# Mutating a nanobody against a DUF3368 domain-containing protein

The target is a DUF3368 domain-containing protein from Chloroflexota.

Target sequence: MNAPVFVSNSSPIIGFERLNALDLLQQLTTTLHVPEAVRREVFGARSAPDWIIVRSISQPLSSLSLSPRLGAGEREAIALALELQPRYLLLDDLAARRAAQSLNITVIGTVGLLILARQKELVDALKPYLDSLLALDFRISKTVYQLALRQVGEELN

Starting nanobody, numbered sequentially along the chain: QVQLQESGGGLVQAGGSLRLSCAASGRTFSIAIMGWFRQAPGKEREFVAAVHWVGGRTYNADSVKGRFTISRDNAKNTVSLQMNSLKPEDTAVYYCAASTRHRARPENFVYWGQGTQVTVSS

The two are predicted to dock like this:
């Protein structure tokens, strides 16, 4: 398959939506696959954009030895990633990321996606997006914040 | 879809000031950048100023730097262009424009208003 596949949990989509940046997420992914639990959590009664594809899970979730502390969206997103073998599973929660990585799924978080957007020159600067996420109470450690800016050449000296 | 409505154009003497306004309606949540372009008769449309939705960073063309200030109204999906120290060369139809892309490049502006005439007399 020439086009990469992306699967997402709720948090990255909500983050980009609150940044008024869903079009940016579309540019990064072209299409985005989500399980029904994620569609319900993010959009509720609203229609999802056409480029976000809702997918059913073929395998029983009970066949996956996933931590009971993971939410339904996270468990279904991991299960969908096992079926679709995406280039990235979009996850922010540390426990969910660890679970996906133990299953050899490549993960990326909201900050990582914004770094990628800057590296692909889809935004003019990374810092305003990180600052806006912090203002929205999205957790970004000082170390992650500084490393992200350094990675795109925007560190403050 | 996004609709843009300009206001505030008119006739003004050289050295004077004018304030343009543009209101966006429709699917405004998809707007990443709003800005202004202008077109004088017989010339190509040219970039004037833009402002980012996220962070509020602004850009001005060199020809208007220091004289024009773009700003946003946080509550109303409105951008304004304060034009000071106007010159006859600023005479043009001014167009409000919007982009869903997060790079401030002229080709990314895909929503356009009808335009408002600004005439600067000697």
């Amino acid at each position: 398959m020439n086009a990469p596949v992306f699967v997402s949990n709720s948090s990255p989509i909500i983050g980009f939506e609150r940044l008024n940046a869903l079009d940016l997420l579309q540019q990064l992914t072209t299409t985005l696959h989500v399980p029904e639990a994620v569609r319900r959590e993010v959009f509720g009664a609203r229609s999802a954009p056409d480029w976000i594809i809702v997918r059913s899970i073929s395998q029983p979730l009970s066949s996956l030895s996933l931590s009971p502390r993971l939410g339904a969206g996270e468990r279904e997103a991991i299960a969908l990633a096992l079926e679709l073998q995406p280039r990235y599973l979009l996850l922010d929660d540390l426990a969910a990321r660890r679970a996906a990585q133990s299953l050899n799924i490549t993960v990326i978080g909201t900050v990582g996606l914004l770094i990628l957007a800057r590296q692909k020159e889809l935004v003019d600067a990374l810092k305003p997006y990180l600052d806006s996420l912090l203002a929205l109470d999205f957790r970004i450690s000082k170390t992650v914040y500084q490393l992200a800016l350094r990675q795109v050449g925007e560190e403050l000296n | 879809q996004v609709q843009l409505q300009e206001s505030g154009g008119g006739l003004v003497q050289a050295g004077g000031s004018l304030r343009l306004s543009c209101a966006a309606s429709g699917r405004t949540f998809s707007i990443a950048i709003m800005g202004w372009f202008r077109q004088a008769p017989g010339k190509e449309r040219e970039f004037v100023a833009a402002v980012h939705w996220v962070g509020g960073r602004t850009y001005n063309a060199d020809s208007v730097k220091g004289r024009f200030t773009i700003s946003r109204d946080n509550a109303k999906n409105t951008v304004s262009l304060q034009m000071n120290s106007l010159k006859p060369e600023d005479t043009a139809v001014y167009y409000c424009a919007a982009s869903t892309r997060h790079r401030a490049r002229p080709e990314n502006f895909v929503y356009w208003g009808q335009g408002t005439q600004v005439t600067v007399s000697s």

The structures are computed, and each mutation's effect is inferred from how a model scores the interface rather than measured.

## Design 1

Problem: What does Phe29Lys, in the nanobody's CDR1, do to the starting baseline?

Solution: Predicted binding is improved. Phe29 makes a backbone hydrogen bond to target Asn20, whereas Lys29 only grazes that residue, and binder Ile31 loses its own bond to it. These contacts do not explain the gain. Lys29 joins the baseline.

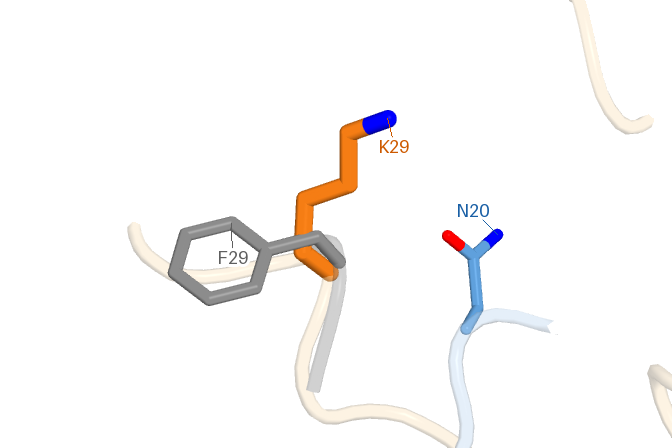
Phe29Lys beside target Asn20, with the old side chain gray, the new one orange and target residues blue. These views use one predicted model apiece and draw its polar contacts as dashes; the text counts only contacts that most of the models share.

## Design 2

Problem: How does Val54Met + Arg57Ser + His102Gln, spanning CDR2 and CDR3, fare?

Solution: It is predicted to impair binding severely. In the baseline, Val54 rests against target Pro128 and Tyr129, Arg57 skims Asp124 and Ala125, and His102 nestles against Ala21, Val123 and Tyr129, hydrogen-bonding to the last. The mutant cannot be placed reliably on the target, and no single mutation can be blamed. All three are dropped.

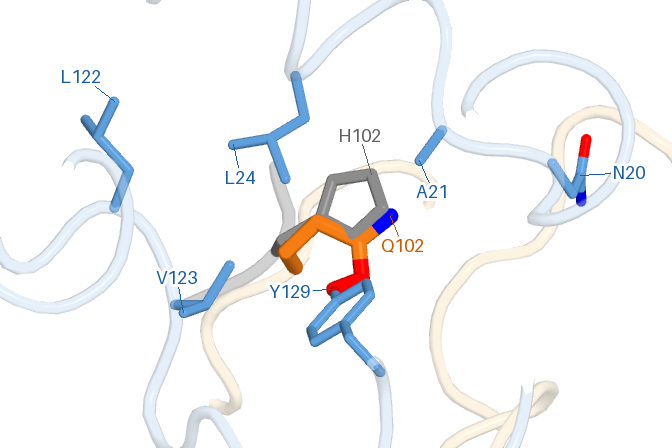
His102Gln with target Ala21, Leu24, Val123 and Tyr129.

## Design 3

Problem: What follows from Tyr59Asn in CDR2?

Solution: The predicted effect is negative. Tyr59 hydrogen-bonds to target Asp124, while Asn59 has no lasting contact. Asparagine can also donate hydrogen bonds, but is probably too short to reach. Tyr59 stays.

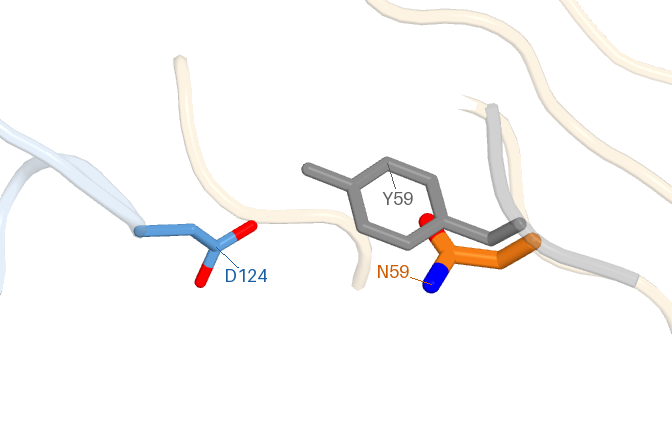
Tyr59Asn and target Asp124.

## Design 4

Problem: How does Ser30Arg in CDR1 compare with the baseline?

Solution: It is predicted to boost binding. Serine hardly reaches Asp23, on a target helix, but the long, positively charged arginine forms a salt bridge with it, the likely source of the gain. Arg30 is carried forward.

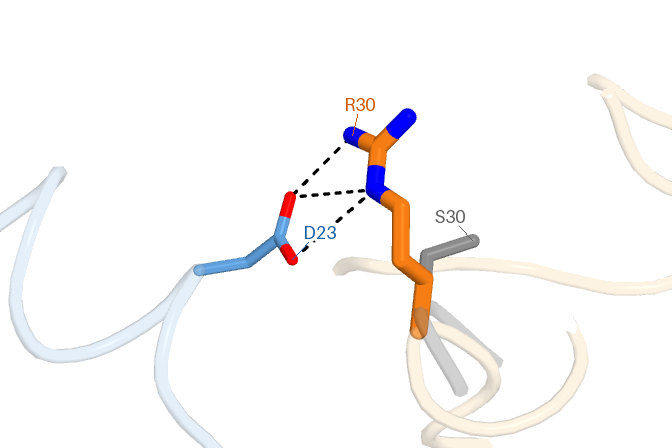
Ser30Arg and target Asp23.

## Design 5

Problem: What happens with Lys29Phe + Arg30Gly + Asn108Tyr, across CDR1 and CDR3?

Solution: Predicted binding is greatly reduced. Glycine gives up the salt bridge to target Asp23. Position 29 grazes target Asn20 either way, and position 108 makes no steady contact. Binder Ile31 regains its bond to Asn20, while binder Arg101 stops packing against target Gln27. The lost bridge is a plausible cause, though this design does not isolate it. The baseline stands.

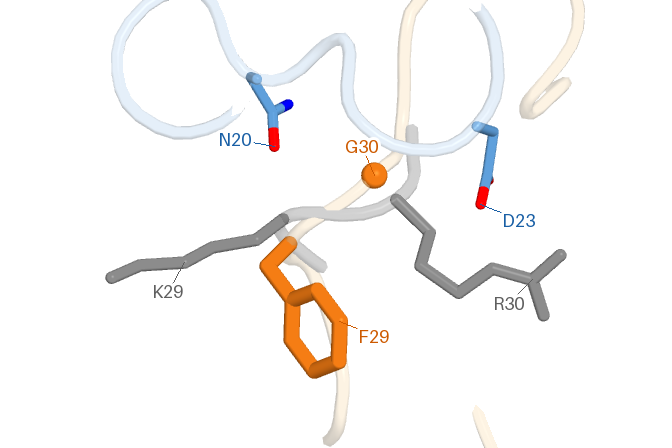
Arg30Gly and Lys29Phe near target Asn20 and Asp23.

## Design 6

Problem: What is the effect of Arg57Lys in CDR2?

Solution: Predicted binding is essentially unchanged. Arginine only brushes target Asp124, and lysine keeps the charge without any steady contact, suggesting a peripheral position. Binder His52 loses its hydrogen bond to Asp124 and His102 its packing against target Val123, at no evident cost. Arg57 remains.

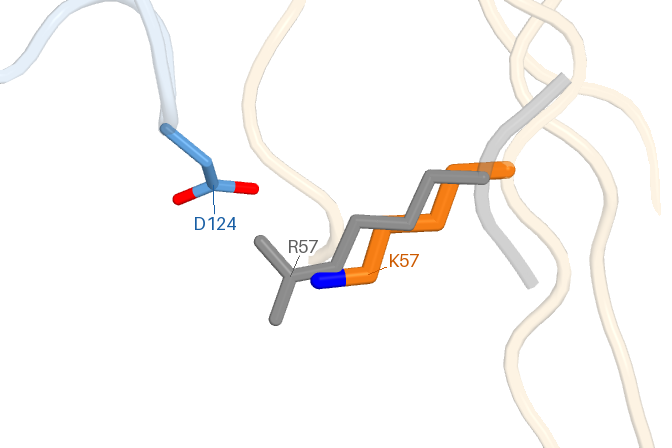
Arg57Lys near target Asp124.

## Design 7

Problem: How does the nanobody respond to Arg103Asn in CDR3?

Solution: The predicted effect is about neutral. Arg103 forms salt bridges with Glu121 and Asp124 in a target loop. Asparagine loses these, but keeps the hydrogen bond to the Glu121 backbone, bonds backbone to backbone with Leu122, and packs against Leu122 and Val123. Binder Arg105 also picks up a salt bridge to Glu121, which may compensate. The baseline keeps Arg103.

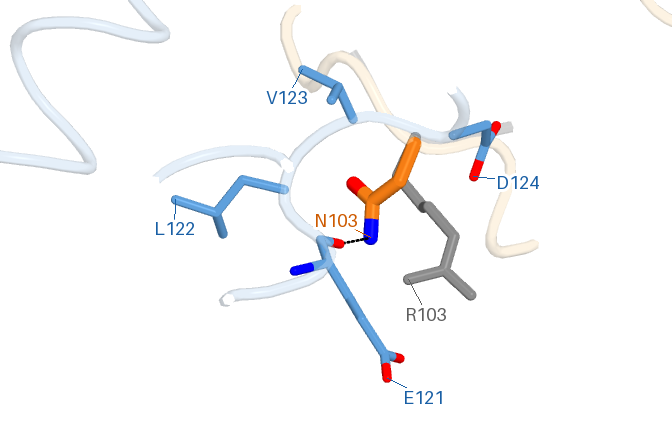
Arg103Asn along the target loop from Glu121 to Asp124.

## Design 8

Problem: What does Arg30Gly in CDR1 do alone?

Solution: It is predicted to diminish binding. The salt bridge to target Asp23 gives way to a backbone hydrogen bond with Asn20, apparently a poor trade. Binder Lys29 also ends up near target Arg46, where like charges may repel. Arg30 is retained.

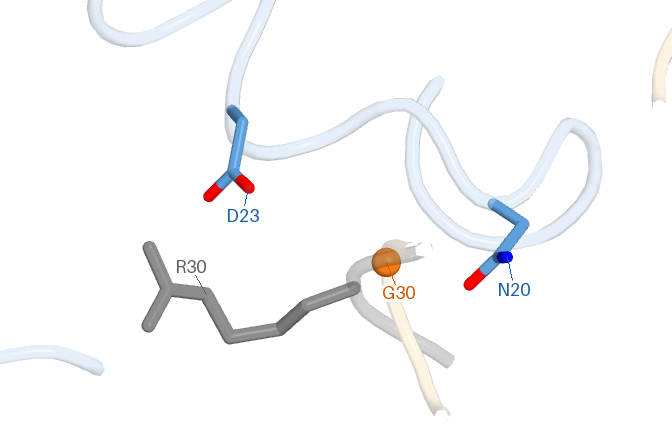
Arg30Gly with target Asn20 and Asp23.

## Design 9

Problem: Where does Val54Ile + Asn108Tyr + Val110Ala, in CDR2 and CDR3, leave the nanobody?

Solution: This design is superior by the score. Like valine, Ile54 lies against Pro128 and Tyr129 on a target helix, and its extra carbon may cover that nonpolar surface better. Positions 108 and 110 have no steady target contact before or after. Binder Arg101 and Arg103 lose packing against target Gln27 and Asp124, respectively. Credit cannot be divided among the mutations, and all three enter the baseline.

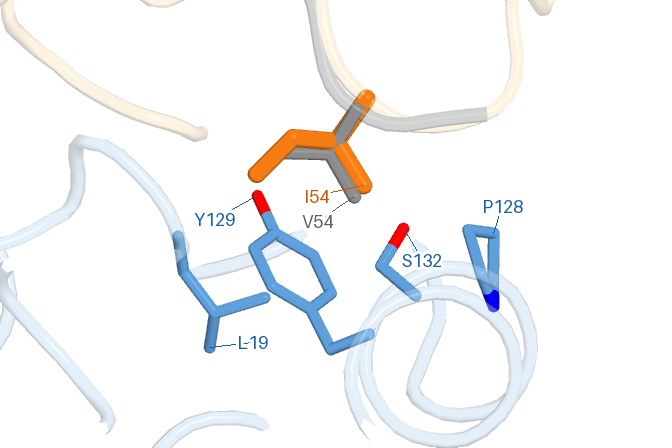
Val54Ile with target Leu19, Pro128, Tyr129 and Ser132.

## Design 10

Problem: What comes of Ile54Leu in CDR2?

Solution: The predicted effect is strongly negative. Leucine still meets target Pro128 and Tyr129 and extends to Leu19 and Ser132, but binder Arg103 loses the backbone hydrogen bond to target Leu122 that it has in this baseline. Leucine branches farther from the backbone than valine or isoleucine, so it may nudge the nanobody out of position despite touching more. Ile54 stays.

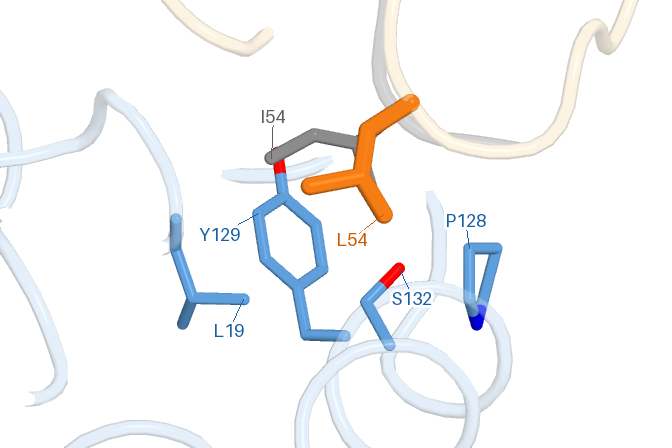
Ile54Leu among target Leu19, Pro128, Tyr129 and Ser132.

## Design 11

Problem: How does His102Glu in CDR3 affect the complex?

Solution: Predicted binding is sharply reduced. Histidine sits against target Ala21, Leu24, Val123 and Tyr129. Glutamate loses Ala21 but keeps the rest, including the hydrogen bond to Tyr129, and binder Arg103 regains packing against target Asp124. The likely trouble is a negative charge replacing a ring in a largely nonpolar pocket. His102 is kept.

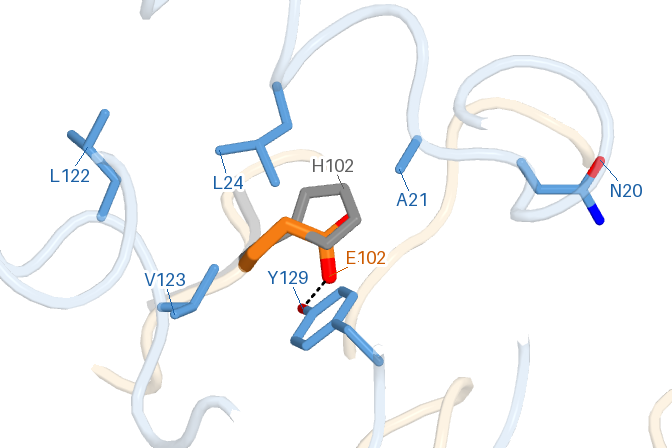
His102Glu with target Ala21, Leu24, Val123 and Tyr129.

## Design 12

Problem: What results from Lys29Phe alone in CDR1?

Solution: The design is inferior by the score. Lys29 now packs against target Asn20, which phenylalanine scarcely touches, and the backbone bond from binder Arg103 to target Leu122 disappears. A flexible, charged side chain may suit this polar spot better than an aromatic ring, consistent with Design 1. Lys29 remains.

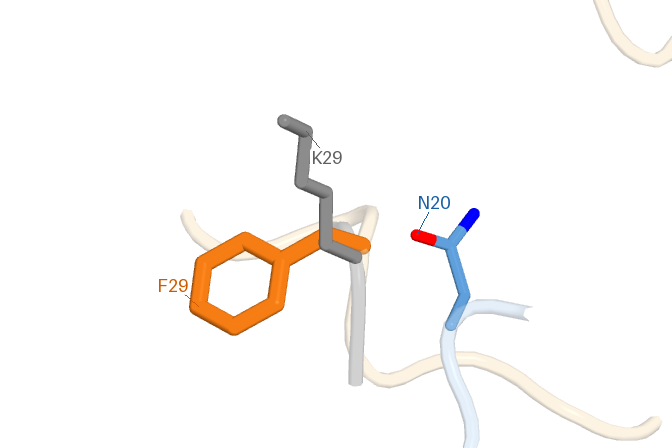
Lys29Phe beside target Asn20.

## Design 13

Problem: How does Arg30Gly in CDR1 fare on the present baseline?

Solution: It is predicted to impair binding substantially. The salt bridge to target Asp23 goes, and this time glycine merely brushes Asn20, with no hydrogen bond in exchange. Binder Arg103 also loses its backbone bond to target Leu122. These differences may explain the larger drop than in Design 8. Arg30 stays.

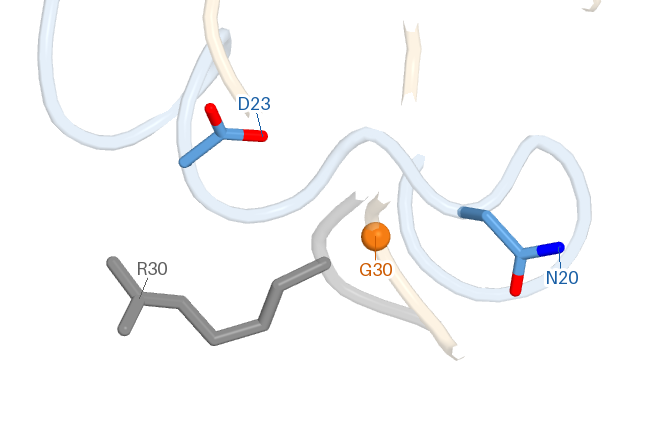
Arg30Gly near target Asn20 and Asp23.

## Design 14

Problem: What does Arg101Ala in CDR3 change?

Solution: Predicted binding is reduced. Arg101 makes only glancing contact with target Gln27 here, and alanine has no steady contact. However, binder His102 loses its packing against target Leu24, and Arg103 its backbone bond to target Leu122, so Arg101 may help position its CDR3 neighbours. It is retained.

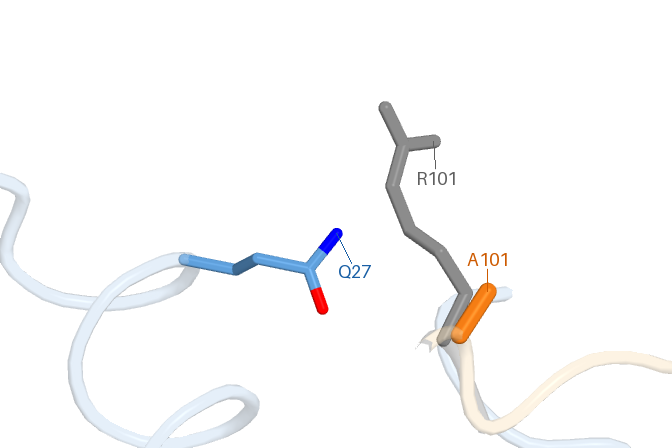
Arg101Ala and target Gln27.

## Design 15

Problem: What is the outcome of Arg30Ser + Ser99Ala + Ala104Val, in CDR1 and CDR3?

Solution: The combination is far inferior by the score. Serine cannot keep the salt bridge to target Asp23, and binder Lys29 stops packing against target Asn20. Position 99 has no steady contact either way, and Val104 preserves alanine's backbone hydrogen bond to target Asp124. Binder Arg103 gains packing along target Leu122 to Asp124 but loses its backbone bond to Leu122. Losing Arg30 probably contributes, given Designs 4, 8 and 13, though the other mutations may too. None is adopted.

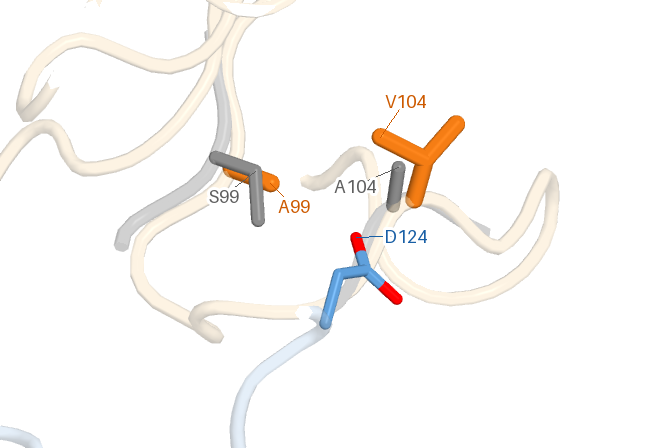
Ala104Val and Ser99Ala, shown with target Asp124.

## What the predictions favor

Design 9 is the best overall, carrying Phe29Lys + Ser30Arg + Val54Ile + Asn108Tyr + Val110Ala. Its interface is modelled with confidence, and its predicted binding is much improved over the start.

Final nanobody: QVQLQESGGGLVQAGGSLRLSCAASGRTKRIAIMGWFRQAPGKEREFVAAVHWIGGRTYNADSVKGRFTISRDNAKNTVSLQMNSLKPEDTAVYYCAASTRHRARPEYFAYWGQGTQVTVSS

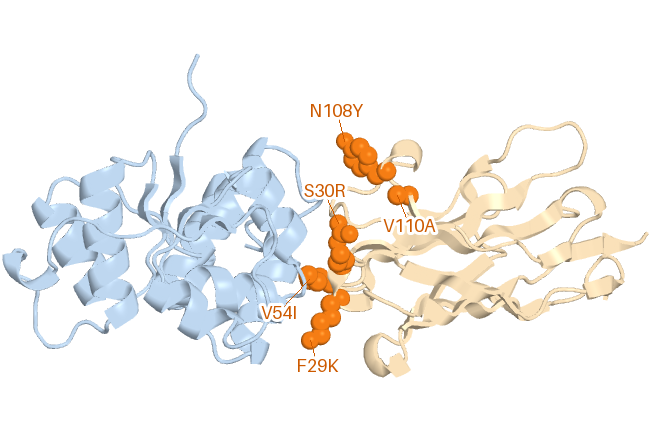
The final complex, with the target pale blue, the nanobody pale orange and side chains that differ from the start as orange spheres.

In CDR1, the predictions favor arginine at 30 to pair with target Asp23, and lysine over phenylalanine at 29 beside Asn20. In CDR2, they favor a compact, beta-branched residue at 54 against target Pro128 and Tyr129, and a long hydrogen-bond donor, Tyr59, reaching Asp124. Binder His52 and the backbone of Ala104 also bond to that aspartate.

In CDR3, they favor His102 in the pocket formed by target Ala21, Leu24, Val123 and Tyr129, with Arg101 alongside. Position 103 follows the target loop from Glu121 to Asp124 and tolerates asparagine as well as arginine, while peripheral position 57 in CDR2 tolerates lysine.

The predictions argue against glycine or serine at binder position 30, leucine at 54, short replacements at 59 or 101, and a negative charge at 102. With this target, suitable charge and shape appear to matter more than touching additional residues.